# Editing a minibinder against a Bacteroidota four helix bundle protein

The target is a four helix bundle protein from Bacteroidota.

Target sequence: MHTYSFEKLEVWKLAKDLSVFLYKITAKFPVEERFVLVSQIRRASVSIASNIAEGSSRISQKDQAYFYTIAFSSTIEVLNQLIICEELEFINQDQLVECRLKVEHITRALSKLKQSILNPKP

Starting binder sequence: QNEEVKYSEVRFQLLMAKAARELDEKYASRADDDDDDDYDEEVAEVAEKQLQDFLQALKQVDLKDVSPELREKVRKFLQ

Computed backbone of the complex, before any changes:
């Protein structure tokens, strides 16, 4: 319990910080990107933190793992969107590398959290 | 207009499918090479599912209303 609560709070903060970061950088994107690219990035980034919070509130381990899986998938979706942003030159390679590190921290934390739920130690 | 949104959505789907394929290939390769391959496999599985979802969406889109350039790019990608 104590270990799980601390880990969930850390990964939630990482996801929230990523979402704020992405809102700020996408605000600078060309206006024609607002309907599809920007809206999809912002939706996917908010989904990460939202599903972590939802999972942390569930009693059932199956429900918790389900929401953490959605958060994991949303984080990978954000990474794919950022690869697109770099290809379109809306962000540079250094920004993409920085984002990859943030994504890796979040996805590894989520994988670890799911493993602790699915393979609990006595 | 509907044409502008349709163009932007088709372009997005194509670019997402390309990115998902790159990610799937990268992490599948890493899973073969390292000791902690469970994480790498998990990333690859998600990327593969995302790739298949975008491929299916691209195959179902009516391309008559998008530019010939984008239509050709989609066609080449699906080959």
């Amino acid at each position: 319990m104590h270990t799980y609560s601390f880990e969930k709070l850390e990964v939630w903060k990482l996801a929230k910080d990523l979402s704020v970061f992405l809102y700020k950088i996408t605000a600078k994107f060309p206006v024609e990107e607002r309907f599809v690219l920007v809206s999809q990035i912002r939706r996917a980034s908010v989904s990460i933190a939202s599903n972590i919070a939802e999972g942390s509130s569930r009693i059932s381990q199956k429900d918790q793992a389900y929401f953490y899986t959605i958060a994991f998938s949303s984080t990978i979706e954000v990474l794919n969107q950022l690869i697109i942003c770099e290809e379109l030159e809306f962000i540079n390679q250094d920004q993409l590398v920085e984002c990859r590190l943030k994504v890796e921290h979040i996805t590894r934390a989520l994988s670890k959290l799911k493993q602790s739920i699915l393979n609990p130690k006595p | 207009q509907n044409e502008e949104v349709k163009y932007s959505e088709v372009r997005f789907q194509l670019l997402m499918a390309k990115a998902a394929r790159e990610l799937d290939e990268k992490y599948a390769s890493r899973a073969d090479d390292d000791d902690d391959d469970d994480y790498d496999e998990e990333v690859a599985e998600v990327a593969e599912k995302q790739l298949q979802d975008f491929l299916q969406a691209l195959k179902q889109v009516d391309l008559k209303d998008v530019s010939p350039e984008l239509r050709e790019k989609v066609r080449k990608f699906l080959q």

All structures and binding effects described here are computed predictions rather than measurements.

## Phe12 to Gln, Ala19 to Trp, Glu42 to Val

In the starting binder, our first incumbent, Phe12 rests on the target's Val36, Leu37 and Gln40, and Ala19 on Asn80 and Ile83. The binder's Glu42 touches Phe72, hydrogen bonds to Ser111 and forms a salt bridge with Lys114.

Editing all three is predicted to be very harmful, and no reliable pose emerges. Lost aromatic packing, crowding by tryptophan or the missing charge could each be responsible.

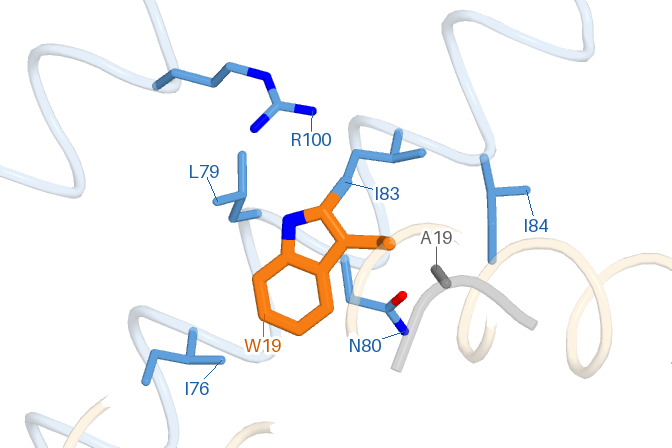
Ala19 to Trp near the target's Asn80, Ile83 and Ile84, with the old side chain gray, the new one orange and target residues blue. Dashes in these pictures mark polar contacts in a single prediction; a bond that most other predictions lack is treated as absent in the text.

## Leu15 to Ile

The binder's Leu15 lies against the target's Ile84 and Leu88. With isoleucine, predicted binding is sharply reduced and the pose becomes uncertain. Both residues are hydrophobic, so shape probably matters: isoleucine branches nearer the backbone and suits helices less well.

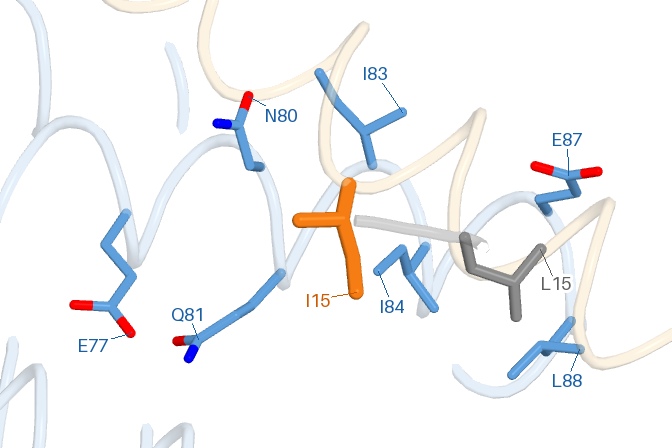
Leu15 to Ile beside the target's Ile84 and Leu88.

## Glu22 to Ile

Glu22 has no consistent contact with the target. Even so, the modelled interaction gets much weaker. Ile22 only grazes the target's Ile83, the binder shifts, and its Glu9 leaves Val36. The new hydrophobic group apparently gains too little to offset that disturbance.

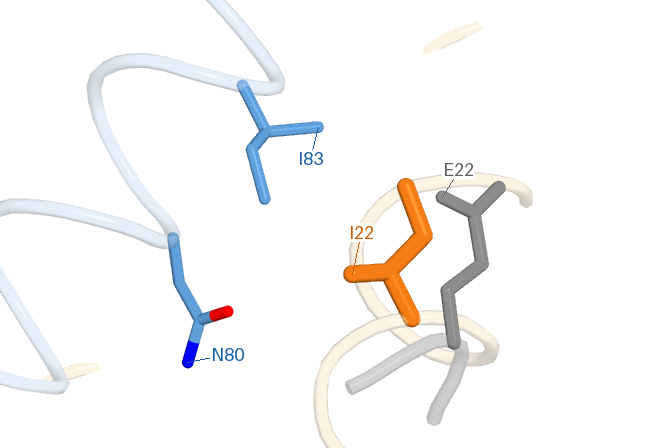
Glu22 to Ile near the target's Asn80 and Ile83.

## Arg11 to Met

Arg11 forms a salt bridge with the target's Glu33. Methionine is predicted to impair binding severely, leaving no dependable pose. It keeps much of arginine's length but none of its charge, which suggests that the charge pairing matters.

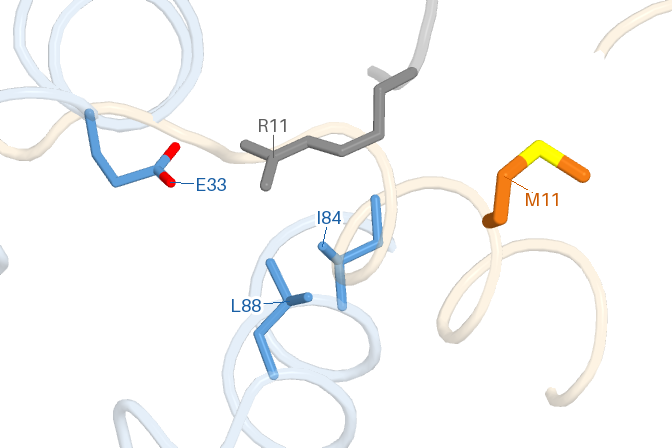
Arg11 to Met, with the target's Glu33, Ile84 and Leu88.

## Leu23 to His

Leu23 sits against the target's Leu79. The modelled interaction gets far weaker with histidine, and the binder's placement is unclear. A flat, polar ring is probably a poor substitute in a leucine-to-leucine contact.

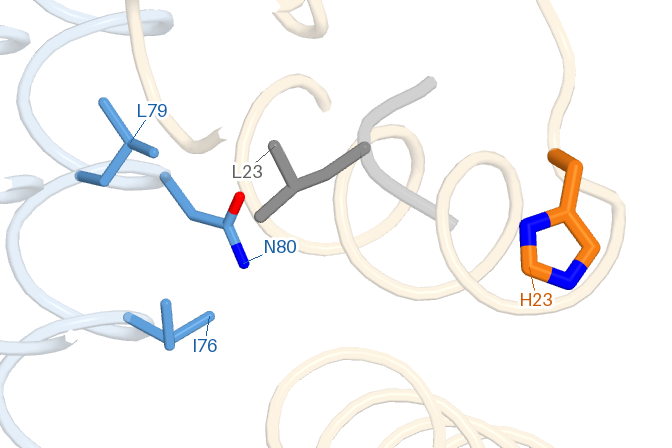
Leu23 to His near the target's Ile76, Leu79 and Asn80.

## Val46 to Lys

On the binder's second helix, Val46 meets the target's Phe72, Ser73 and Ile76. Lysine is predicted to be very harmful, with no trustworthy pose. It likely forces a long, charged side chain into a close, mostly nonpolar site.

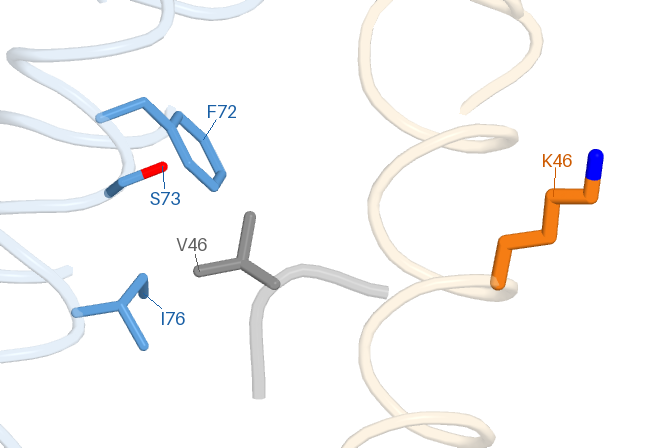
Val46 to Lys beside the target's Phe72, Ser73 and Ile76.

## Arg11 to Tyr, Ala20 to Gln, Tyr39 to Thr

Arg11 pairs with the target's Glu33, and Ala20 just brushes Asn80. The binder's Tyr39 lies across Phe72, Thr107 and Arg108 and hydrogen bonds to Thr107.

Predicted binding is greatly reduced, and the pose is unresolved. Losing Arg11 could be enough, as methionine suggested, though threonine also offers far less packing surface than tyrosine.

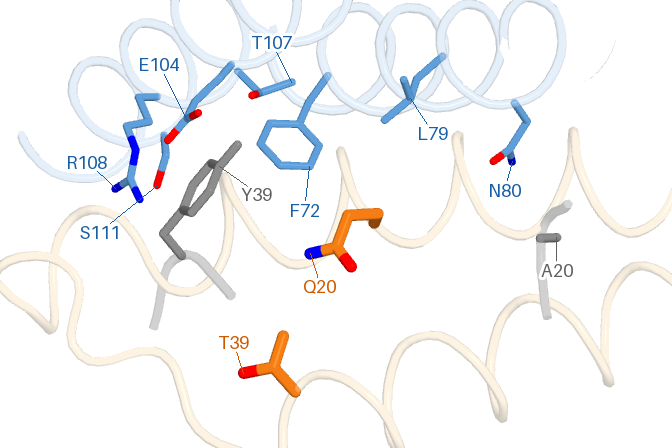
Tyr39 to Thr and Ala20 to Gln, with the target's Phe72, Asn80, Thr107 and Arg108.

## Ser8 to Ala, Ala19 to Leu, Arg30 to Lys

Ser8 touches the target's Val36, Ala19 touches Asn80 and Ile83, and Arg30 sits near the similarly charged Arg108.

This combination is predicted to impair binding heavily and yields no convincing pose. Lysine leaves the charge repulsion in place, and leucine may fit poorly beside polar Asn80, but no single edit can be blamed.

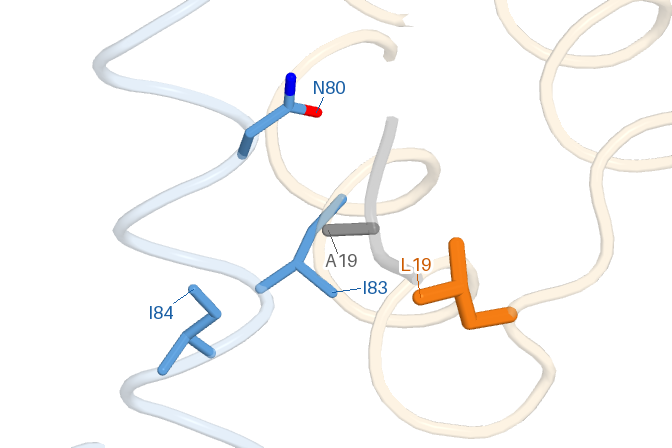
Ala19 to Leu near the target's Asn80, Ile83 and Ile84.

## Val43 to Phe

Val43 nestles against the target's Phe72 and Ile76. With phenylalanine, the modelled interaction gets much weaker.

The ring reaches the target's Tyr68, Thr69, Phe72, Leu110, Ser111 and Lys114. Meanwhile the binder's Ser8 and Glu9 lose Val36, and its Gln50 loses Glu77. The extra bulk seems to gain local contacts at the expense of the overall fit.

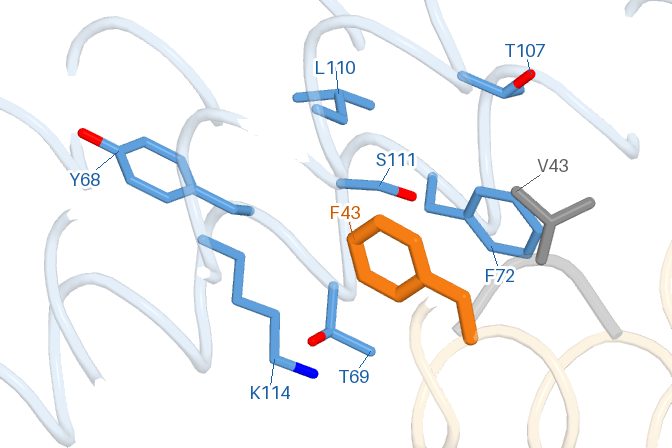
Val43 to Phe among the target's Tyr68, Thr69, Phe72, Leu110, Ser111 and Lys114.

## Phe12 to Tyr, Met16 to Glu, Tyr39 to Leu

Phe12 covers the target's Val36, Leu37 and Gln40, while Met16 contacts Asn80, Gln81 and Ile84. Tyr39 supplies packing and a hydrogen bond at the target's Thr107.

Together the edits are predicted to be highly harmful, and the pose is uncertain. Placing a charge against Ile84 or removing the ring at position 39 are plausible causes, though neither is isolated.

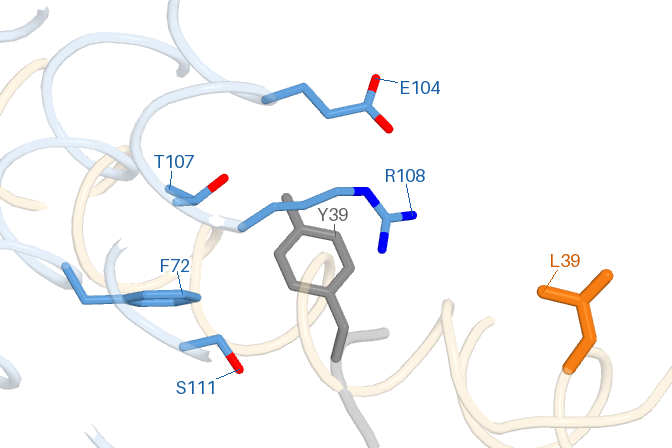
Tyr39 to Leu near the target's Phe72, Thr107 and Arg108.

## Phe12 to Asn

Here the ring resting on the target's Val36, Leu37 and Gln40 is replaced on its own. Predicted binding is drastically reduced, with no settled pose. Small, polar asparagine probably cannot cover this largely hydrophobic patch.

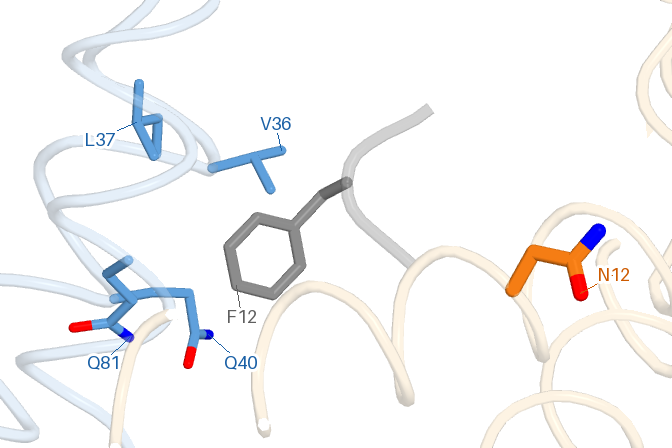
Phe12 to Asn, with the target's Val36, Leu37, Gln40 and Gln81.

## Ala19 to Asp

Ala19 faces the target's Asn80 and Ile83. Aspartate is predicted to impair binding badly, and no firm pose appears. Its short side chain would hold a charge close to hydrophobic surface, where shedding water is likely costly.

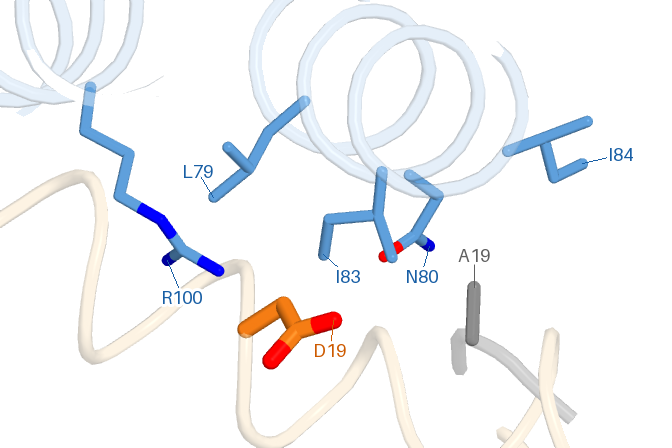
Ala19 to Asp near the target's Asn80, Ile83 and Ile84.

## Ala19 to Gln

The same alanine, against the target's Asn80 and Ile83, now becomes glutamine. This edit is predicted to be helpful, and the design becomes the incumbent.

Gln19 hydrogen bonds to Asn80 and packs against it, Ile83 and Ile84, although the binder's Leu15 loses Leu88. A flexible, neutral side chain with a polar tip seems to suit this mixed surface. Aspartate is shorter and charged, while tryptophan and leucine, tried only in combinations, lack the amide.

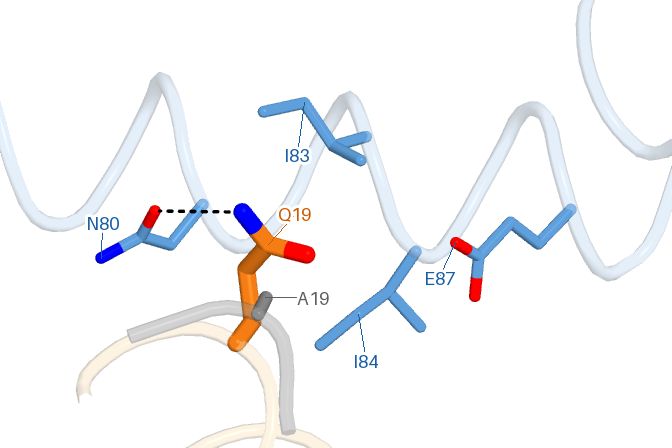
Ala19 to Gln beside the target's Asn80, Ile83, Ile84 and Glu87.

## Val5 to Ile, Met16 to Asn, Tyr39 to Phe

In the incumbent, Val5 touches the target's Phe35, Met16 lies on Asn80, Gln81 and Ile84, and Tyr39 hydrogen bonds to Thr107.

The modelled interaction gets far weaker, with no reliable pose. Asparagine gives up methionine's hydrophobic reach and phenylalanine lacks tyrosine's hydroxyl, so either could contribute.

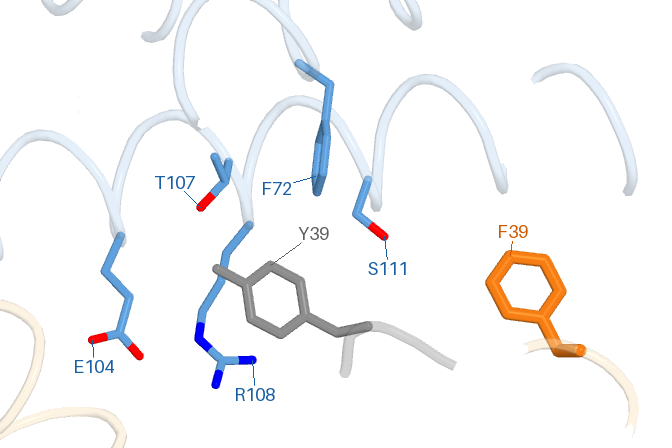
Tyr39 to Phe near the target's Phe72, Thr107 and Arg108.

## Asp36 to Gly

Asp36, in a binder loop, forms a salt bridge with the target's Arg108. Predicted binding is essentially unchanged, so the incumbent stays. Gly36 makes no lasting contact, but the binder's neighboring Asp37 takes over the salt bridge, which probably compensates.

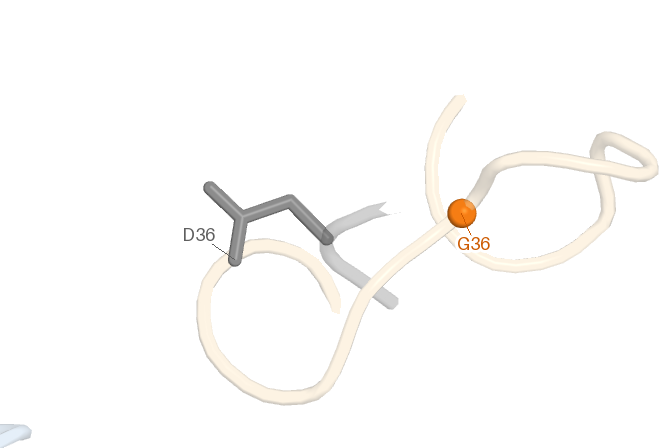
Asp36 to Gly, with no target residue close enough to be drawn.

## Phe12 to Tyr, Val46 to Ala, Gln50 to Ile

Phe12 rests on the target's Val36, Leu37 and Gln40, and Val46 on Phe72, Ser73 and Ile76. The binder's Gln50 touches Glu77 and hydrogen bonds to the backbone of Ser73.

Predicted binding is improved, and all three edits enter the new incumbent. Tyr12 keeps the ring's contacts and adds a hydrogen bond to the target's Gln81. Ala46 retains valine's partners, while Ile50 packs against Ile76 and Glu77. The target's Asn80 now hydrogen bonds to the binder's backbone at Met16 and Ala20 and touches its Leu23.

The binder may be seating more snugly, but the credit cannot be divided. The earlier loss in a design containing Tyr12 may have come from its companion edits.

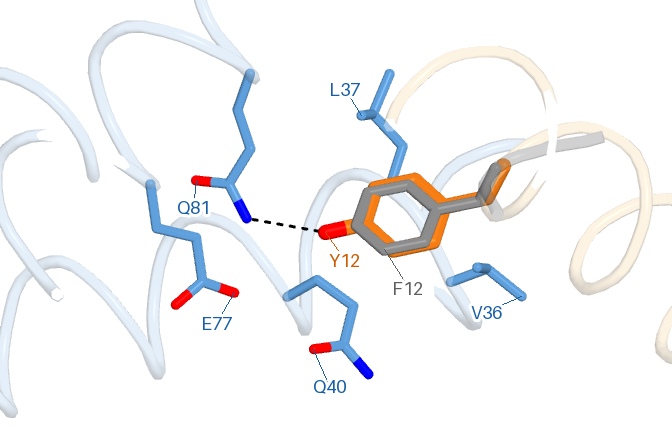
Phe12 to Tyr, with the target's Val36, Leu37, Gln40 and Gln81.

## Ala47 to Asn

Ala47 makes only glancing contact with the target's Ile76. Asparagine is predicted to impair binding, so the incumbent stands.

Asn47 hydrogen bonds to the target's Asn80, which also gains contact with the binder's Ile50. However, Asn80 loses its links to the binder's Met16, Ala20 and Leu23. The new bond apparently competes with a better arrangement.

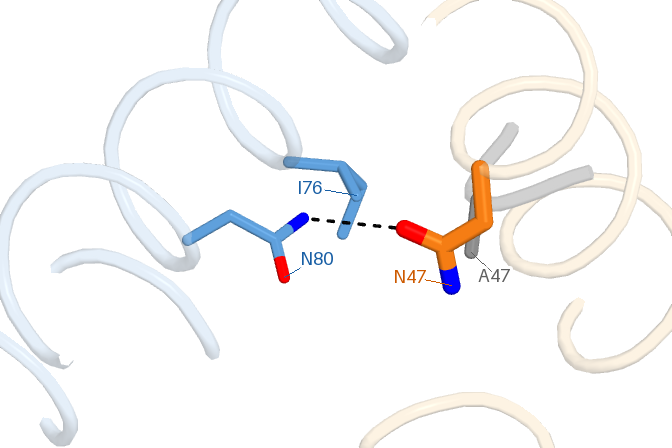
Ala47 to Asn near the target's Ile76 and Asn80.

## Val5 to Glu

Val5 now only skims the target's Val36. Glutamate is predicted to be harmless, but brings no clear gain and is not kept. Glu5 lies against the target's Phe35, and its charge is probably tolerated because the position is peripheral.

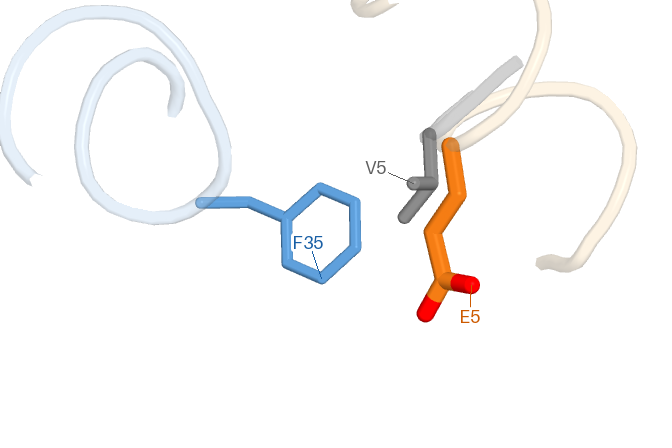
Val5 to Glu beside the target's Phe35.

## The final design

The best design carries Ala19 to Gln, Phe12 to Tyr, Val46 to Ala and Gln50 to Ile. It is predicted to bind better than the start, with a confidently modelled interface. Gln19 keeps its packing there, though its hydrogen bond to the target's Asn80 no longer appears.

Final sequence: QNEEVKYSEVRYQLLMAKQARELDEKYASRADDDDDDDYDEEVAEAAEKILQDFLQALKQVDLKDVSPELREKVRKFLQ

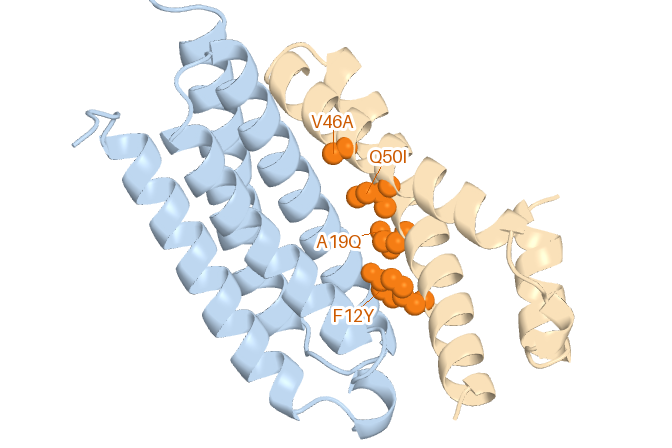
The final complex, with the target pale blue, the binder pale orange and side chains that differ from the start as orange spheres.

## What this target wants from a binder

On the binder's first helix, the predictions favor a positive charge at 11 for the target's Glu33 and an aromatic ring at 12 over Val36 and Leu37. They also favor leucines at 15 and 23, against Ile84 and Leu79, and glutamine at 19, where Asn80 adjoins Ile83 and Ile84.

On the second helix, they favor compact nonpolar residues at 43 and 46 against the target's Phe72 and Ile76, with isoleucine at 50 as part of the best combination. The binder's Met16, Tyr39 and Glu42 look worth keeping, although they were only edited in groups. An acidic loop residue can serve the target's Arg108 from either 36 or 37, and position 5 appears tolerant.

The predictions argue against aspartate at 19, lysine at 46, a bulky ring at 43, isoleucine at 15 or 22, and a side chain at 47 that competes for the target's Asn80. They favor a new contact when it leaves the rest of the binder well seated.